Designing a minibinder against a rubrerythrin domain protein

How does a small helical protein grip a surface that is both oily and charged? This site, on a rubrerythrin diiron-binding domain-containing protein from Desulfuromonadia, sets leucines, valine and aromatic rings among arginines, lysine and glutamate. Covering nonpolar groups releases water, while covering a charge without supplying a partner costs energy.

The target sequence is: MTILETSWVQGNDREIEELVRLVNEAIALELNASRLYALFQDLFPDDGEFWQTLSIEEENHANLLRNGRRLFLPEGRFPRELLPESLEPLVEKNRELETLFDRYEQTPPSREEAFRTALVLEESAGELHFQRAMESRAPSWTLKVFQTLNNDDRDHANRLRDYMAAKGIAE

The starting binder, 75 residues long, is: MTPEQRARVARLTKDLKLFVLLKDILEDDQQALLAIGNRSSREEELLAEATRQKQETKDKLDQTIAQIIAVIAAA

A model of the two together, with the target as the first chain:
Amino acid sequence: MTILETSWVQGNDREIEELVRLVNEAIALELNASRLYALFQDLFPDDGEFWQTLSIEEENHANLLRNGRRLFLPEGRFPRELLPESLEPLVEKNRELETLFDRYEQTPPSREEAFRTALVLEESAGELHFQRAMESRAPSWTLKVFQTLNNDDRDHANRLRDYMAAKGIAE
Amino acid sequence: MTPEQRARVARLTKDLKLFVLLKDILEDDQQALLAIGNRSSREEELLAEATRQKQETKDKLDQTIAQIIAVIAAA
């Protein structure tokens, strides 16, 4: 058992650390989406039930990721399908959302802008990856746990489009 | 129980639910693979892995139950 085996142990630790950072940013993304939708619920009471449902579902996504981080990640069984391949898109999106949230608290968007912003978010890295994992037809065993527990596996982007069409809001 | 002990039991109970679900998923796939009369080399590998992970999950499930019991006994 030589320097090479020590290197393998360190490489595994680095891979775990990188995955933890990626999962933590994905959790942050879900929480940022949740609070943005909670803000829209507060700003647009006529759409309040719709925004509340999405906000709760994003919080549930964060909880699923936290549970996966705790239970599956140390064993090397975290379902990577839930995540983009690299950290940078998530960091950039979270920074954008935090800035956007602060701006919207000060200067609220129009109703139509809120829906268009949400649609862009749901089609961006992170949210897109989560939805594709929920639609996977060949899931790993641990991903199947997530699919089973995700009661809201309907595509948020399509739900936004359907609601917007029903309300006469152009994309 | 203290608030800390109650929080720990709540978390362990969530862990228990996930392990039970994973065990059931692995058992279903194991049974489906066992039912194949002439398994391919790949299917034999999957059967062995499902069997191994099912046992590991059962062990974690038992450990989680023991931890819940220990917290309650210490209260």

All structures and effects on binding here are computed predictions, not measurements. Each mutant is made from, and compared with, the best design so far, called the incumbent.

1. What is your verdict on L21V with I25L: a help, a hindrance, or neither? Prediction: a hindrance. On the binder's first helix, position 21 still meets target V145, T148 and L149, and position 25 still meets K144 and V145. Binder K17 gains contact with target L149, while binder K60 comes near the like charge of target R77. These contacts do not clearly explain the loss.

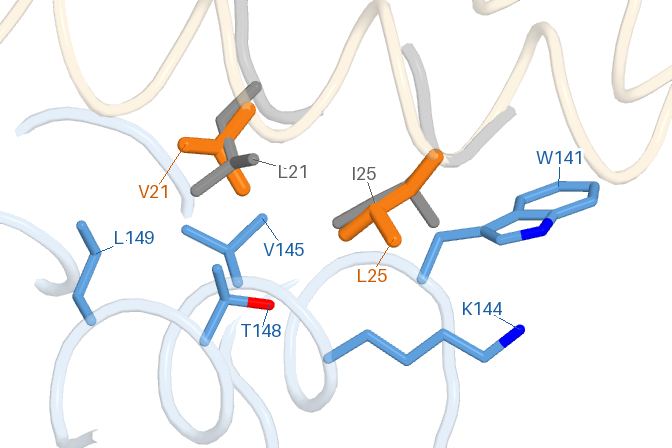
L21V and I25L beside target W141, K144, V145, T148 and L149, with old side chains gray, new ones orange and target residues blue. Dashes in these pictures mark polar contacts in a single prediction; the text goes by what most predictions agree on, which may be fewer bonds.

2. Do L18I and D29W make the binder stick better? Prediction: no, they make binding far worse. In the incumbent, L18 nestles among target N67, L71, F72 and L149, and D29 hydrogen-bonds to target W141. The mutant cannot be placed reliably. Altered branching at 18 or the loss of a hydrogen-bond acceptor at 29 could be responsible.

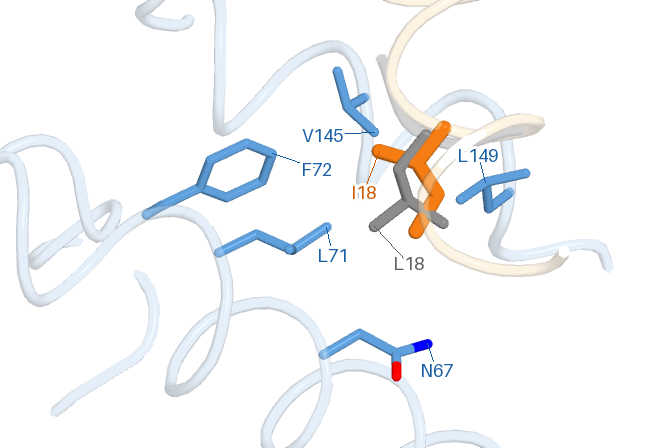
L18I overlaid on the earlier design's pose, near target N67, L71, F72 and L149.

3. After R11E and A50V, does the binder attach better? Prediction: no, about as before. Binder position 11 trades a like-charge encounter with target R70 for a salt bridge, while position 50, on the second helix, keeps touching target W141. The charge reversal looks favorable, so either it contributes little or the valine offsets it. The starting design stays.

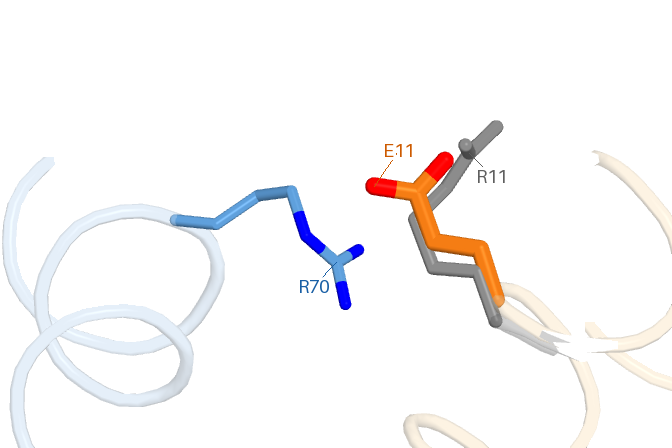
R11E beside target R70.

4. How would you rate L18Y with L26A? Prediction: very harmful, most likely. No dependable bound arrangement emerges. Tyrosine may crowd the space that binder L18 fills between target L71, F72 and L149, and alanine may be too short to replace binder L26 against target W141.

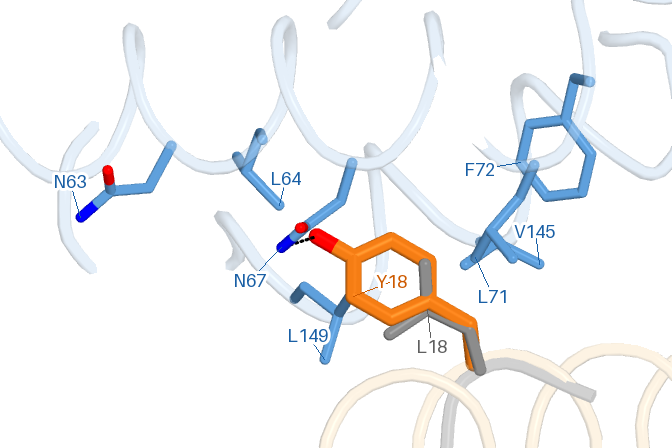
L18Y among target L64, N67, L71, F72, V145 and L149.

5. Is F19L with I25D an improvement or a regression? Prediction: a large regression. The incumbent rests F19 on target L71 and I25 on target K144 and V145, but the mutant's placement is uncertain. Aspartate might seem suited to the lysine, yet burying its charge against valine is plausibly costly.

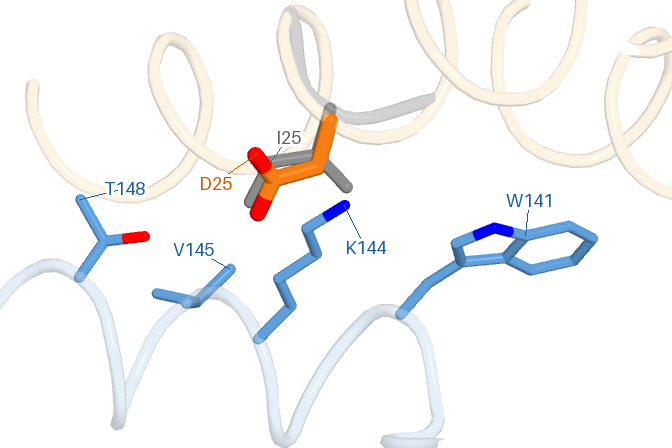
I25D overlaid on the earlier design's pose, near target W141, K144, V145 and T148.

6. Do R11E and L21V together help, hinder, or do neither? Prediction: they help, and this mutant becomes the incumbent. Binder E11 forms a salt bridge with target R70, replacing a like-charge pairing. The smaller V21 keeps target T148 and V145 but lets go of L149. Each substitution has appeared with another partner without a gain, so neither earns sole credit.

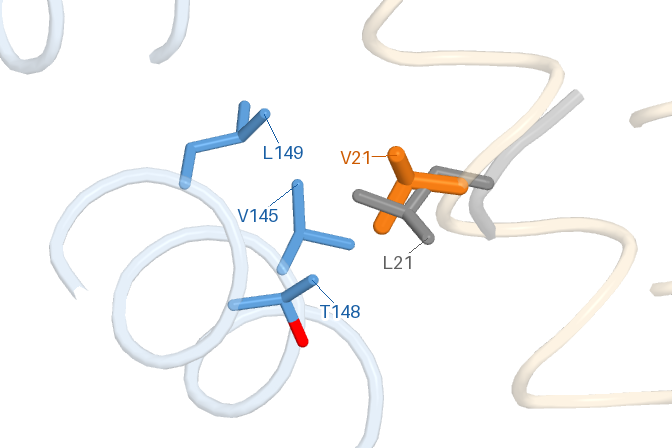
L21V beside target V145, T148 and L149.

7. Would E11D with I25V tighten the binder's hold? Prediction: no, binding stays roughly where it is, and neither is kept. The shorter D11 only grazes target R70, losing the salt bridge. Binder V25 retains target W141 and K144 but loses V145. Apparently these particular contacts can be given up at little cost.

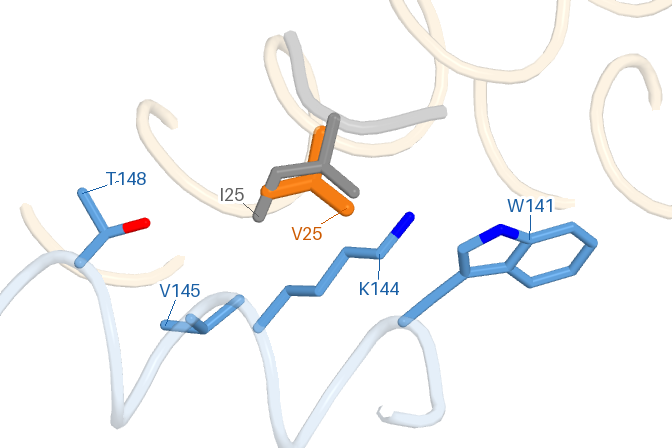
I25V beside target W141, K144, V145 and T148.

8. With K23E and Q53H, does the binder attach better than before? Prediction: no, about the same, so the incumbent stands. Binder position 23 has no lasting contact with the target in either form. Binder Q53 hydrogen-bonds to target R77 and touches W141, whereas histidine simply leans on R77, which suggests that this hydrogen bond is dispensable.

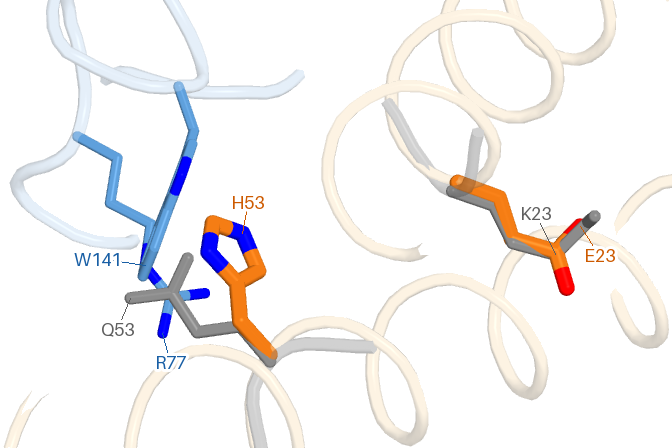
Q53H and K23E, shown with target R77 and W141.

9. How do you rate E11L with K60H? Prediction: most likely very harmful. The incumbent's E11 pairs with target R70 and its K60 with target E75, while the mutant finds no convincing fit. Leucine is uncharged and histidine mostly so, which probably forfeits both salt bridges. Since mutant 7 tolerates losing the first, suspicion leans toward position 60.

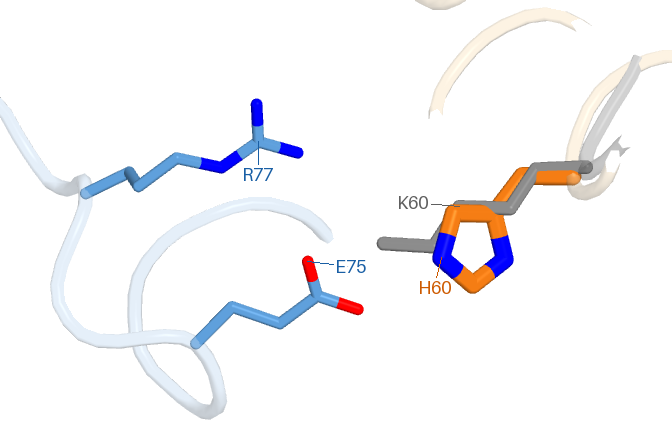
K60H overlaid on the earlier design's pose, near target E75 and R77.

10. Is D15W with K60R a step forward or back? Prediction: a long step back. The incumbent's D15 bridges to target R70 and touches L71, and its K60 bridges to target E75. The mutant has no trustworthy placement. Arginine preserves the charge at 60, making the bulky, neutral tryptophan the likelier culprit, though arginine's different shape could also matter.

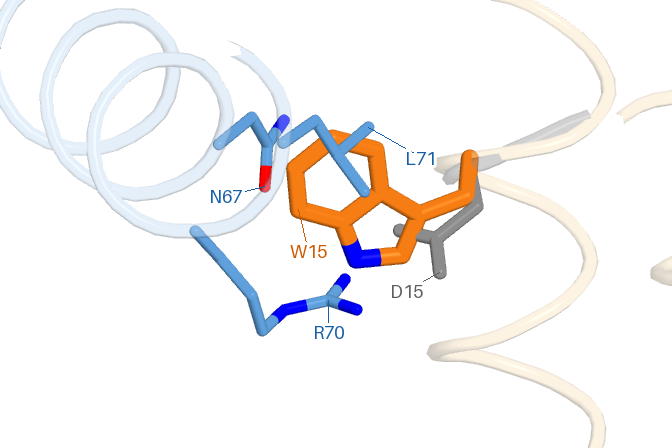
D15W overlaid on the earlier design's pose, near target N67, R70 and L71.

11. What about F19L with L61I: help, hindrance, or neither? Prediction: a help, and both enter the incumbent. Binder L19 lies against target L71 as phenylalanine did, and binder position 61 makes no consistent target contact before or after. Leucine may fit more neatly, or isoleucine may act within the binder; the contacts cannot decide. The result also points to I25D as the trouble in mutant 5.

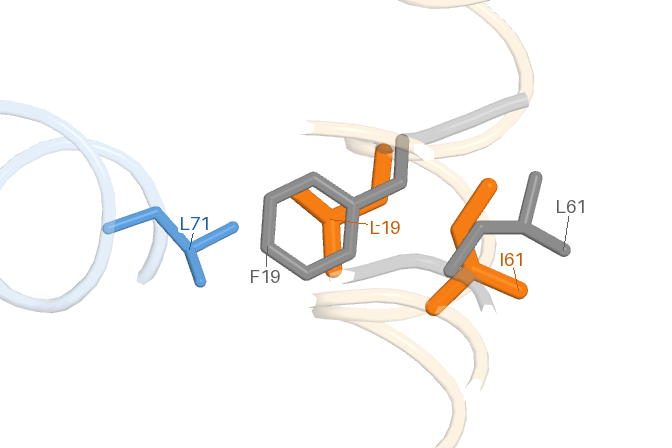
F19L and L61I, shown with target L71.

12. Do L19Y and D29M make the binder stick better? Prediction: no, far worse. Binder Y19 still touches target L71, and M29 touches target W141 but lacks aspartate's hydrogen bond to it. As in mutant 2, removing D29 accompanies a large loss, hinting that the tryptophan's ring NH needs an acceptor. In both cases, however, a second substitution may share the blame.

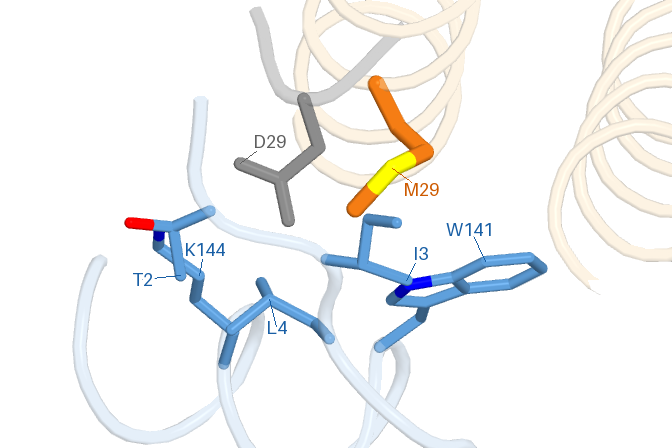
D29M beside target W141 and K144, with target T2, I3 and L4.

13. After L19M and L26K, is attachment any better? Prediction: no, the binder attaches much less well. The incumbent's L19 and L26 cover target L71 and W141 respectively, and where the mutant sits is unclear. Methionine remains nonpolar, so the more plausible cost is a charged lysine intruding on the packing around the tryptophan.

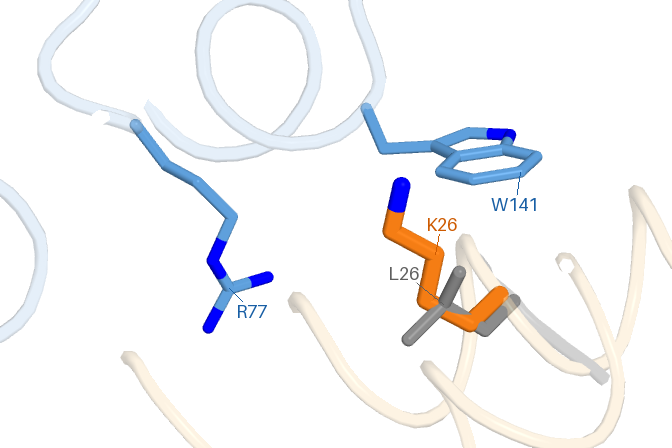
L26K overlaid on the earlier design's pose, near target R77 and W141.

14. What rating would you give K14G with D15E? Prediction: beneficial, most likely, and both are carried forward. Binder K14 only brushes target N63 and N67, and glycine only N67. Binder E15 keeps the salt bridge to target R70 and, in place of a hydrogen bond to N67, lies along N67, R70 and L71. Its extra methylene may improve packing, although removing the lysine could also contribute.

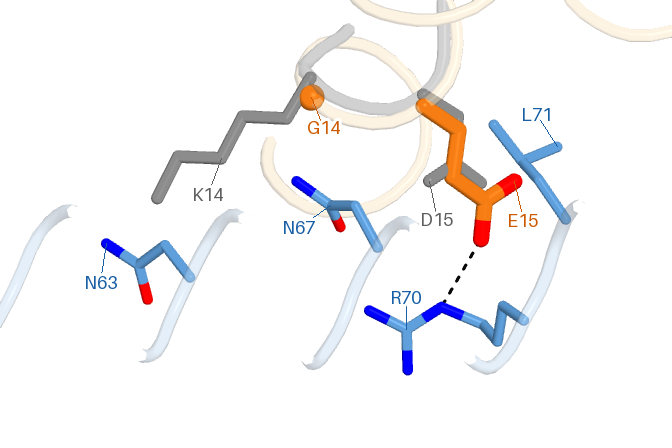
D15E and K14G beside target N63, N67, R70 and L71.

15. Is L22I with E49D an improvement or a regression? Prediction: a severe regression. In the incumbent, L22 sits among target F72, W141 and V145, and E49 flanks that same tryptophan. The mutant settles into no reliable position. Both substitutions look conservative, but branching near the backbone may spoil the fit at 22, and aspartate may fall short at 49.

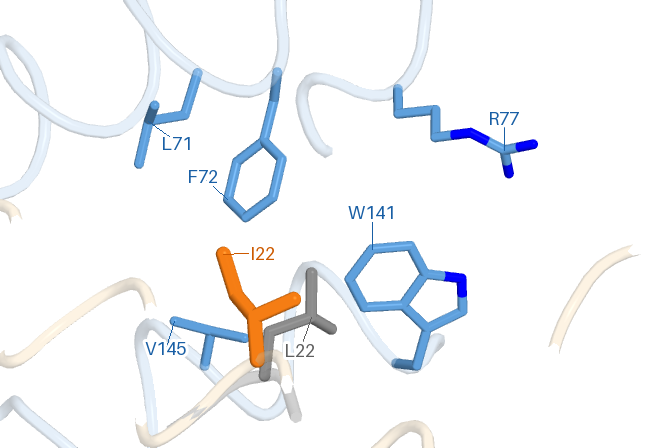
L22I among target L71, F72, R77, W141 and V145.

16. Would you call G14H with A50I a help, a hindrance, or neither? Prediction: a major hindrance. Binder position 14 still skims target N67, and position 50 still meets target W141. Binder L46 now touches that tryptophan while E49 no longer does, and binder E11 loses its packing against target R70. The added bulk may shift the helices, though either substitution could be responsible.

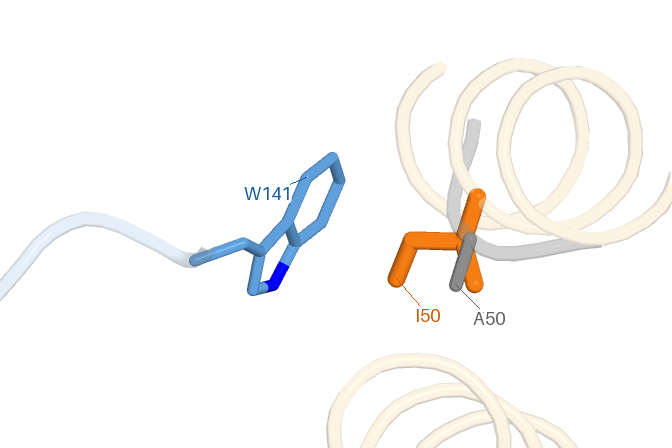
A50I beside target W141.

17. Do Q53D and K60W strengthen binding? Prediction: no, they make it far worse. Binder D53 turns a hydrogen bond with target R77 into a salt bridge and still touches W141. Binder W60 rests against target L71 and E75 but loses lysine's salt bridge to E75. That loss plausibly outweighs the new contacts, although aspartate may carry its own cost in a helix.

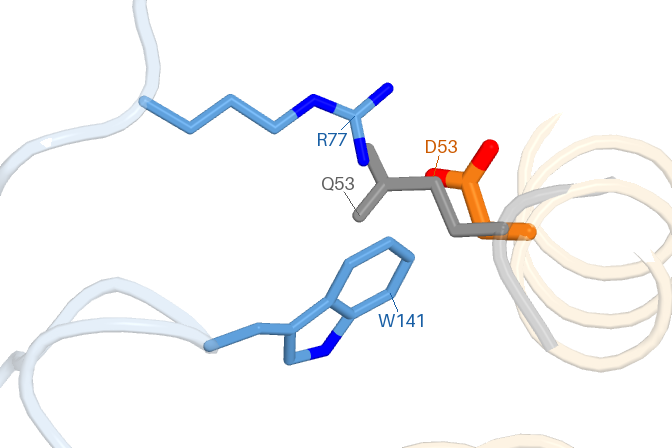
Q53D beside target R77 and W141.

The best design overall is mutant 14, which carries R11E, K14G, D15E, F19L, L21V and L61I. It is predicted to bind far better than the start, with a confidently modelled interface.

Its sequence is: MTPEQRARVAELTGELKLLVVLKDILEDDQQALLAIGNRSSREEELLAEATRQKQETKDKIDQTIAQIIAVIAAA

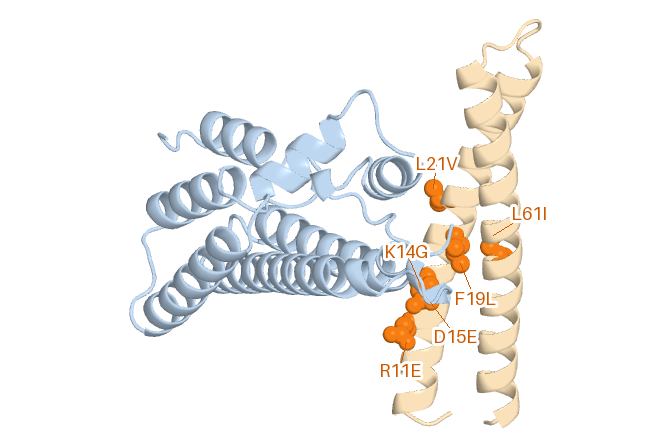
The final complex, with the target pale blue, the binder pale orange and side chains that differ from the start as orange spheres.

So what does this target want? The predictions favor an aliphatic stripe along the binder's first helix. Leucines at 18 and 19 cover target L71, with L18 also reaching F72 and L149. Binder V21, L22, I25 and L26 spread over the target's surface from W141 to L149. From the second helix, binder E49, a small A50 and Q53 help enclose target W141.

Around that stripe, they favor matched polar partners: glutamates at binder positions 11 and 15 for target R70, aspartate at 29 for target W141, and lysine at 60 for target E75. Aspartate at 11, valine at 25 and histidine at 53 appear tolerated.

They argue against reshaping binder L18 or L22, placing charge at 25 or 26, putting large nonpolar groups at 15 or 50, and replacing D29 or K60. Because the substitutions come in pairs, each of these single-position preferences remains an inference.